# Side-chain substitutions in a minibinder against an IraD/Gp25-like protein

A surface built largely from loops and strand asks a binder to cover nonpolar side chains while accommodating the polar groups among them. The site considered here, on an IraD/Gp25-like domain-containing protein from Fusobacteriaceae, poses this problem to a helical minibinder of 74 residues.

Target sequence, possibly one domain of the protein: MVISTISNKDFKYNYLIHPNSIEGIFQQCKLLLSTTRGTVPLERDFGIDSKAVDKPSNILTAGLKVDIQQQFKKFIPRATLLEVKTTSKNGAVEIHVTIGVKDE

Starting binder sequence: SNVEENIEMLREAVENVEKLDEDEANNVRFLIMVLVFLAPERKEEIKELIREAIEKSPKYKDKFERLLKEVEAQ

The predicted pose of the binder on its target:
Amino acid sequence: MVISTISNKDFKYNYLIHPNSIEGIFQQCKLLLSTTRGTVPLERDFGIDSKAVDKPSNILTAGLKVDIQQQFKKFIPRATLLEVKTTSKNGAVEIHVTIGVKDE
Amino acid sequence: SNVEENIEMLREAVENVEKLDEDEANNVRFLIMVLVFLAPERKEEIKELIREAIEKSPKYKDKFERLLKEVEAQ
């Protein structure tokens, strides 16, 4: 299992990374973390629920973990969510996730 | 910012669209969809790039035509 920690910040999308590669799976996870649900035409179910990031800090991480797990199951089934951490800086929530992808 | 960097990536993708496989072309579709959300002020530029992709790639014409219609409807 290849493990990486990614965040919802500094989104850069490389279209040449093959989506079935391990790097492609991590890139899709970063895309998901960077996307607000309901805002993408033709894929309104894709992304992080805006209500999940409006929670008080003591329940924020648990709610995001559930939301992200459901999104991975639906859209990125090869990704395993291992850990979710949040920080609040300047009134904004920064999401950091540790993700595993089986190397096959 | 990352918007300009992603727009430049999209321009490169459109320049090479005829060489892309189906999975790569789908990646370009997702990049477009996210950029329309992240950079609504660049929407007309993005639409023009979609039109260019349609012209350059008969193989992916239907894919990008559907996308253009959705972007125009916003």

All structures are predictions, and every change in binding is a computational estimate drawn from them, not a measurement. Each trial makes one substitution in the incumbent, the best design so far, and is compared with it.

## Trial 1: E to D at position 70

Changing E to D at position 70, in binder helix 4, lowers predicted affinity. E70 rests against target L42. Aspartate keeps the charge but is one methylene shorter, so reach may matter, although the variant cannot be placed reliably on the target. E70 stays.

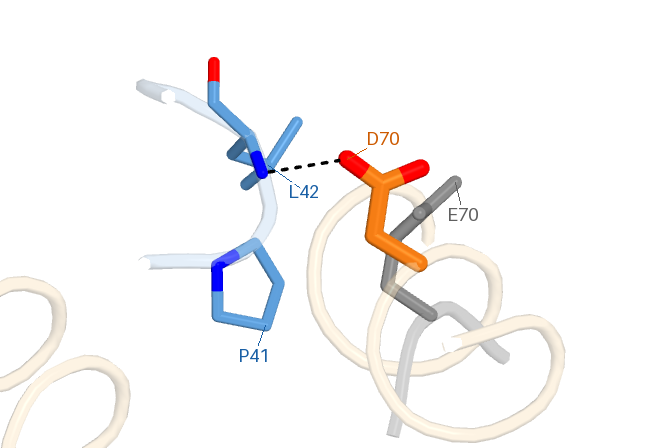
E to D at position 70 beside target P41 and L42, with the old side chain gray, the new one orange and target residues blue. Each close-up shows one of several predicted models, with close polar atoms joined by dashes; only those that persist from model to model count as bonds in the text.

## Trial 2: N to V at position 6

With N to V at position 6, in helix 1, predicted affinity is much lower. N6 hydrogen-bonds to the backbone of target F11 and Y13 and lies against F11. The variant's binding mode is uncertain, but valine's side chain cannot form those bonds, which probably explains the loss. N6 is retained.

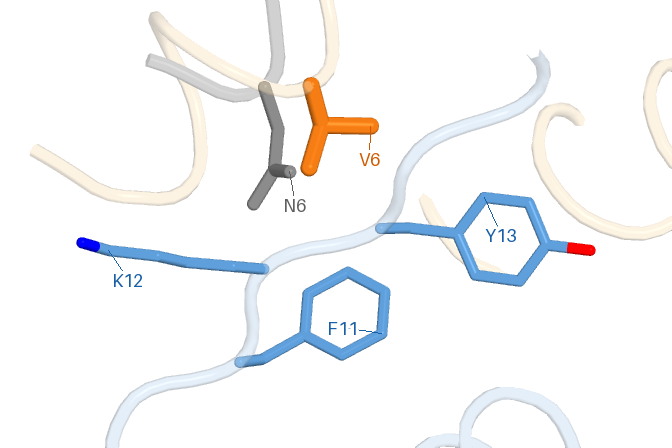
N to V at position 6, with target F11, K12 and Y13.

## Trial 3: N to H at position 6

The substitution of N to H at position 6 gives lower predicted affinity, and no dependable arrangement of the complex emerges. Histidine can form hydrogen bonds, but its ring presumably cannot meet the backbone of target F11 and Y13 as the compact amide does. The incumbent stands.

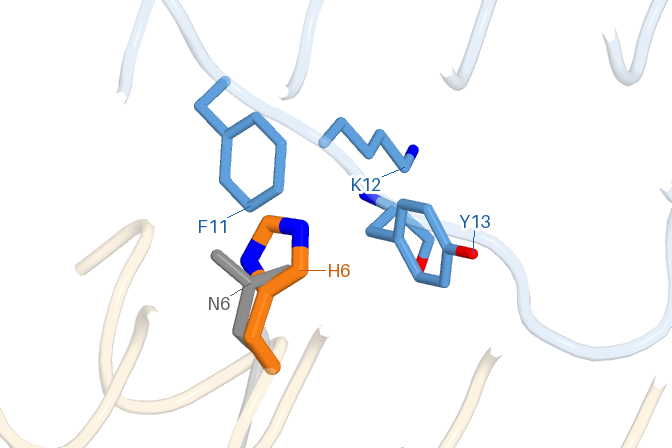
N to H at position 6, near target F11, K12 and Y13.

## Trial 4: M to F at position 9

Predicted affinity falls on changing M to F at position 9, in helix 1. The flexible M9 side chain lies along target N14 and Y15. A rigid ring may fit there less well despite being hydrophobic, though the variant's contacts are unresolved. M9 is kept.

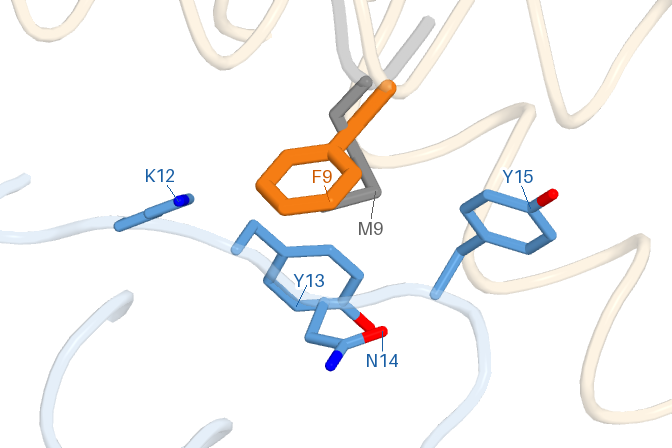
M to F at position 9, with target K12, Y13, N14 and Y15.

## Trial 5: M to E at position 9

Changing M to E at position 9 also lowers predicted affinity, leaving the incumbent in place. Glutamate would bring a charge where methionine covers target N14 and Y15. Neither replacement yields a trustworthy complex, but together they suggest a need for both flexibility and nonpolar character.

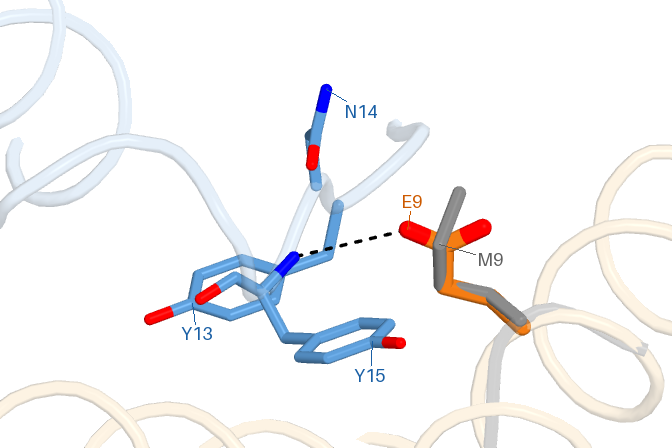
M to E at position 9, beside target Y13, N14 and Y15.

## Trial 6: N to F at position 27

With N to F at position 27, in helix 2, predicted affinity is much higher. Binder N27 touches target Y13 and Y15, and hydrogen-bonds to Y13 and the backbone of Y15 and I17. F27 gives up those bonds and sits against target Y13, Q27, Q28 and L31. Burying a ring between the target's strand and helix plausibly outweighs the lost polar contacts.

Elsewhere, binder D21 meets target H18 and binder F30 meets target V40, while binder L20 leaves target Y15. This variant becomes the incumbent.

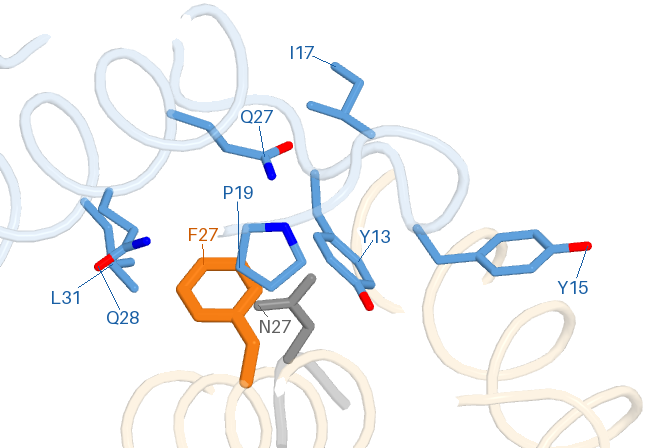
N to F at position 27, among target Y13, Y15, I17, P19, Q27, Q28 and L31.

## Trial 7: N to I at position 2

Lower predicted affinity follows from N to I at position 2, in the binder's N-terminal loop. In the incumbent, N2 contacts target D10 and K12, whereas I2 reaches only D10. A polar amide may suit these charged neighbours better than a branched hydrocarbon. N2 remains.

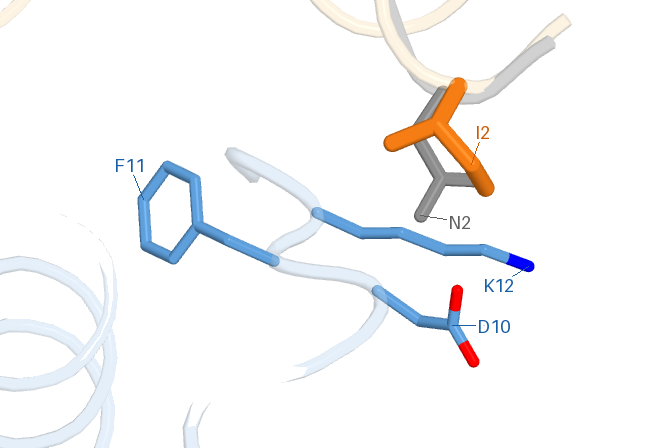
N to I at position 2, with target D10, F11 and K12.

## Trial 8: L to Y at position 31

Changing L to Y at position 31, in helix 2, makes predicted affinity much higher. The binder's leucine touches target F11 and Y13; tyrosine keeps both and extends to target L31. Binder N6 and L10 also gain packing against target Y13, and binder L20 returns to target Y15. The larger ring appears to complete a hydrophobic cluster around Y13. Y31 joins F27 in the incumbent.

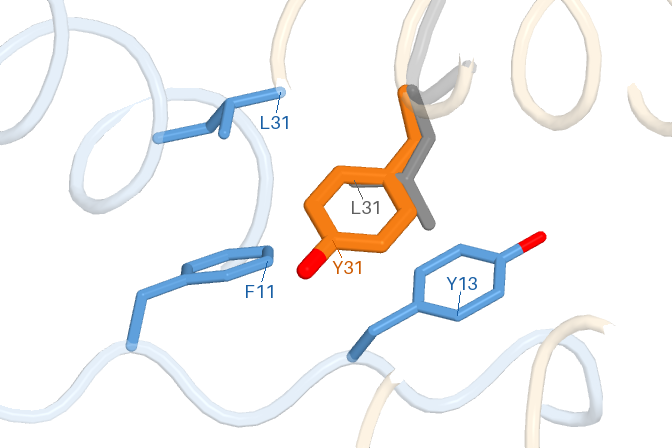
L to Y at binder position 31, with target F11, Y13 and L31.

## Trial 9: N to A at position 6

Predicted affinity drops sharply with N to A at position 6. N6 bonds to the backbone of target F11 and Y13 and leans on K12 and Y13, while alanine makes no persistent contact. Binder L38 gains target F11, but binder N2 loses its bond to the target D10 backbone, and binder L10 and F30 lose target Y13 and L31, respectively. The amide seems to anchor the surrounding interface, and it is kept.

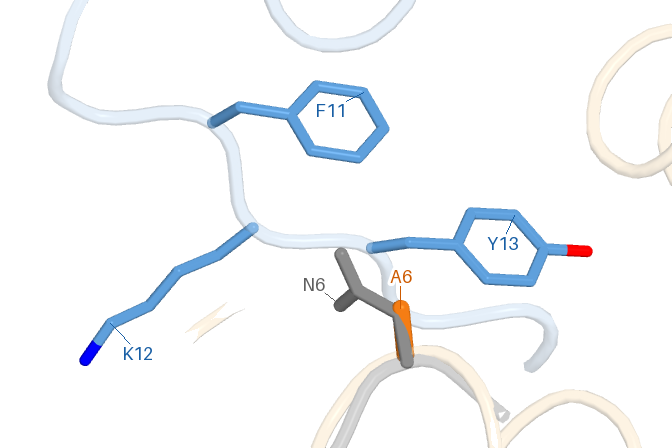
N to A at position 6, beside target F11, K12 and Y13.

## Trial 10: Y to R at position 31

The substitution of Y to R at position 31 leaves predicted affinity much lower. Y31 nestles among target F11, Y13 and L31, where burying a charge is probably costly. The model cannot settle on a placement for this variant, and Y31 stays.

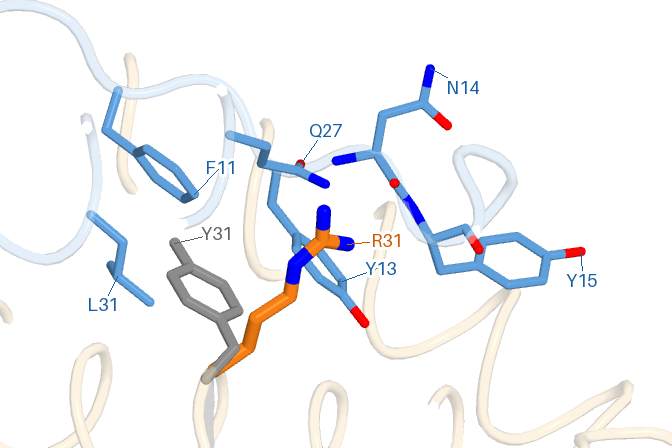
Y to R at position 31, overlaid on the incumbent's pose near target F11, Y13 and L31.

## Trial 11: F to A at position 30

Changing F to A at position 30, in helix 2, lowers predicted affinity. F30 spans target L31, V40, E43 and F46, whereas alanine holds no lasting contact. A methyl group is likely too small to cover this patch. The incumbent keeps F30.

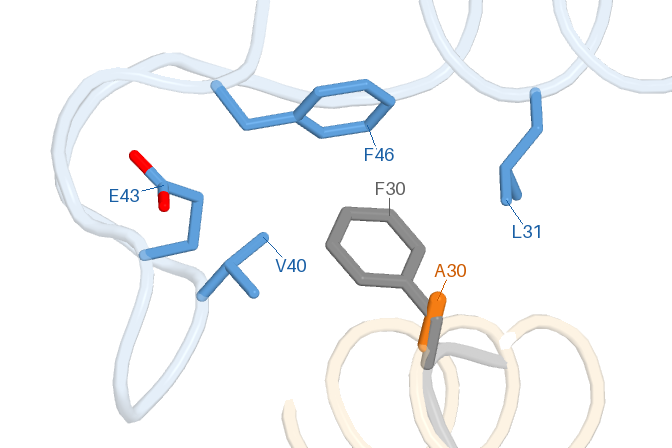
F to A at position 30, with target L31, V40, E43 and F46.

## Trial 12: L to F at position 10

With L to F at position 10, in helix 1, predicted affinity is much lower. L10 touches target Y13, but F10 finds no stable partner, and binder N6 also loses its packing on Y13. A new salt bridge from binder E5 to target K12 does not compensate. The bulkier ring may disturb how helix 1 sits. L10 is retained.

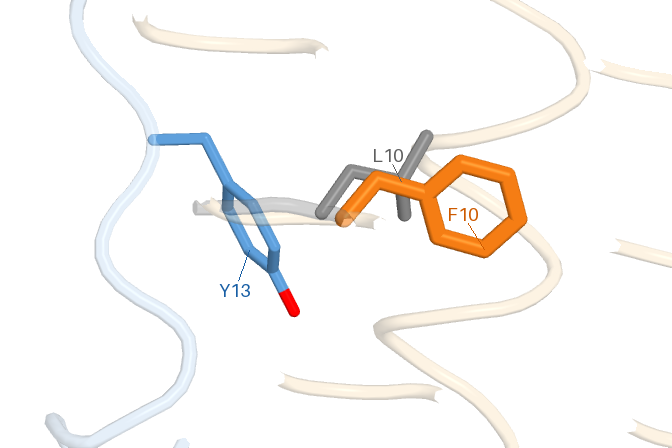
L to F at position 10, beside target Y13.

## Trial 13: E to K at position 12

Predicted affinity is essentially unchanged by E to K at position 12, in helix 1. E12 lies against target Y15 and hydrogen-bonds to it; lysine keeps only the packing. Neither that bond nor the sign of the charge therefore seems decisive. The incumbent keeps E12.

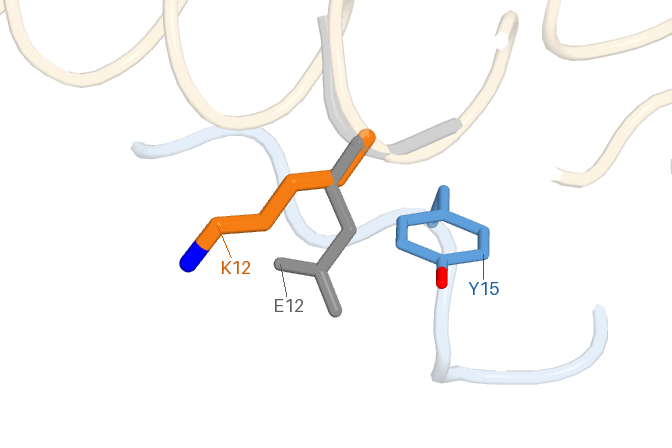
E to K at position 12, beside target Y15.

## Trial 14: E to F at position 12

Changing E to F at position 12 gives much lower predicted affinity and is not carried forward. Glutamate and lysine both offer target Y15 a flexible chain with a water-compatible tip. Phenylalanine's lack of these features may be responsible, but there is no reliable complex to confirm it.

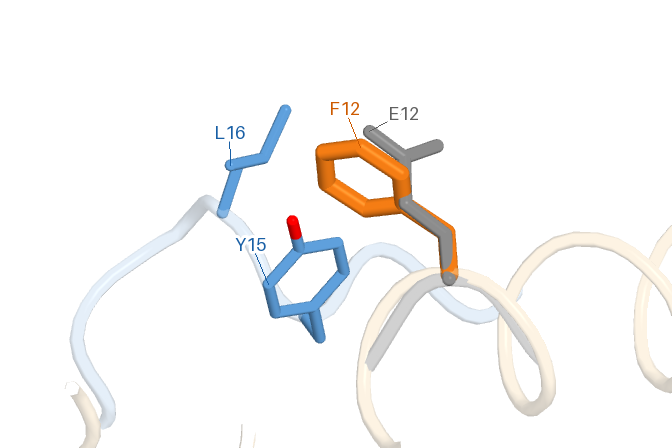
E to F at position 12, overlaid on the incumbent's pose with target Y15 and L16.

## Trial 15: F to T at position 27

Much lower predicted affinity results from F to T at position 27. Threonine still touches target Y13 but loses target Q27, Q28 and L31, apparently being too short to bridge strand and helix. Binder N6 also stops packing against target Y13, while binder E5 gains a salt bridge to target K12. F27 stays.

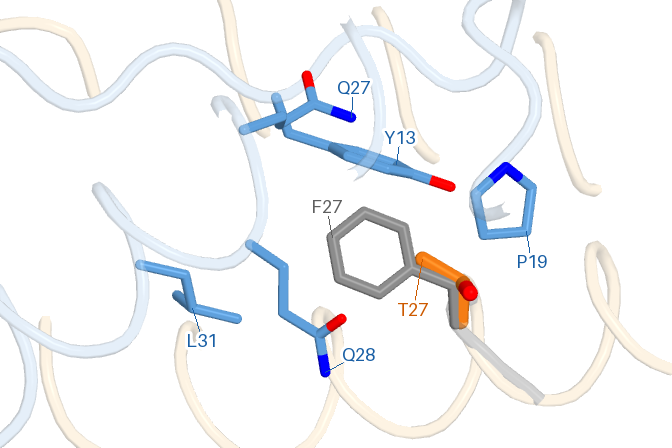
F to T at position 27, with target Y13, P19, Q27, Q28 and L31.

## Trial 16: E to W at position 12

With E to W at position 12, predicted affinity falls steeply. The model is too uncertain to show what replaces the contact between E12 and target Y15. As with phenylalanine, a bulky aromatic seems poorly tolerated here, and E12 remains.

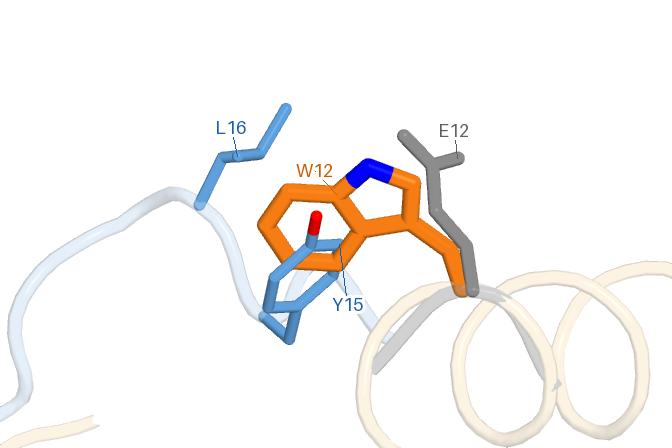
E to W at position 12, overlaid on the incumbent's pose with target Y15 and L16.

## Trial 17: Y to E at position 31

Predicted affinity is much lower after changing Y to E at position 31. The ring that contacts target F11, Y13 and L31 is gone, and the variant's docking is uncertain. Since both charges fare poorly, this position probably depends on nonpolar burial. The incumbent is unchanged.

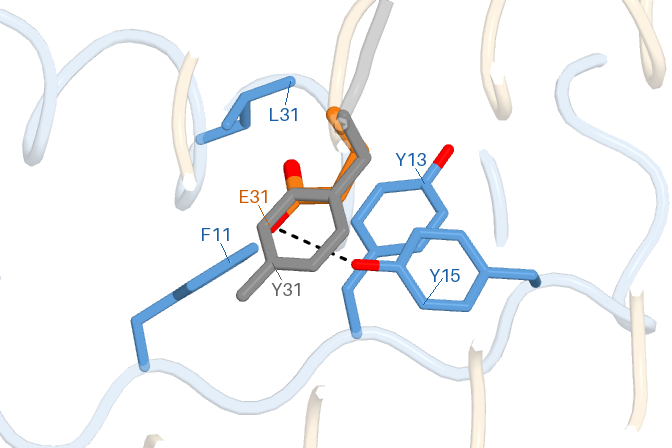
Y to E at position 31, overlaid on the incumbent's pose with target F11, Y13, Y15 and L31.

## The design with N to F at position 27 and L to Y at position 31

The best design overall carries these two substitutions. Its predicted affinity is much higher than that of the starting binder, and its interface is modelled with confidence.

Final binder sequence: SNVEENIEMLREAVENVEKLDEDEANFVRFYIMVLVFLAPERKEEIKELIREAIEKSPKYKDKFERLLKEVEAQ

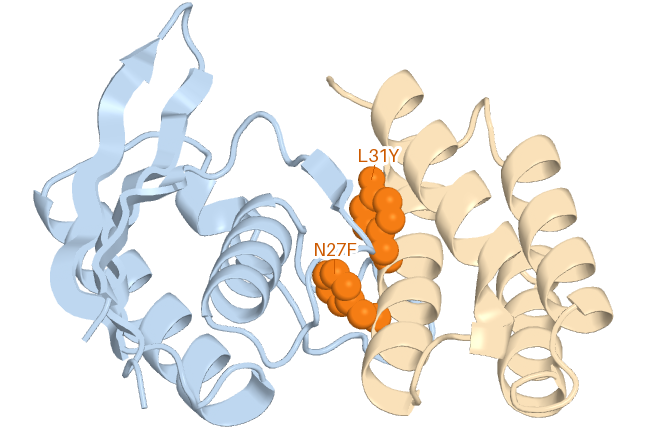
The final complex, with the target pale blue, the binder pale orange and the substituted side chains F27 and Y31 as orange spheres.

## What this target wants from a binder

The predictions favor an aromatic face on binder helix 2. F27 and Y31 each link target Y13 to target L31, and F30 extends the coverage to target V40 and F46. Small side chains at 27 or 30, and charges at 31, are best avoided.

Along the target's strand and adjoining loops, the predictions favor asparagine at binder positions 6 and 2 for backbone hydrogen bonds, methionine at 9 and leucine at 10. Position 12 accepts a flexible side chain of either charge. Aromatic rings at 9, 10 or 12 lower predicted affinity despite the nearby target tyrosines, as do glutamate at 9, isoleucine at 2 and every replacement tried at 6. Beside target P41 and L42, binder position 70 is predicted to do better with glutamate than with the shorter aspartate.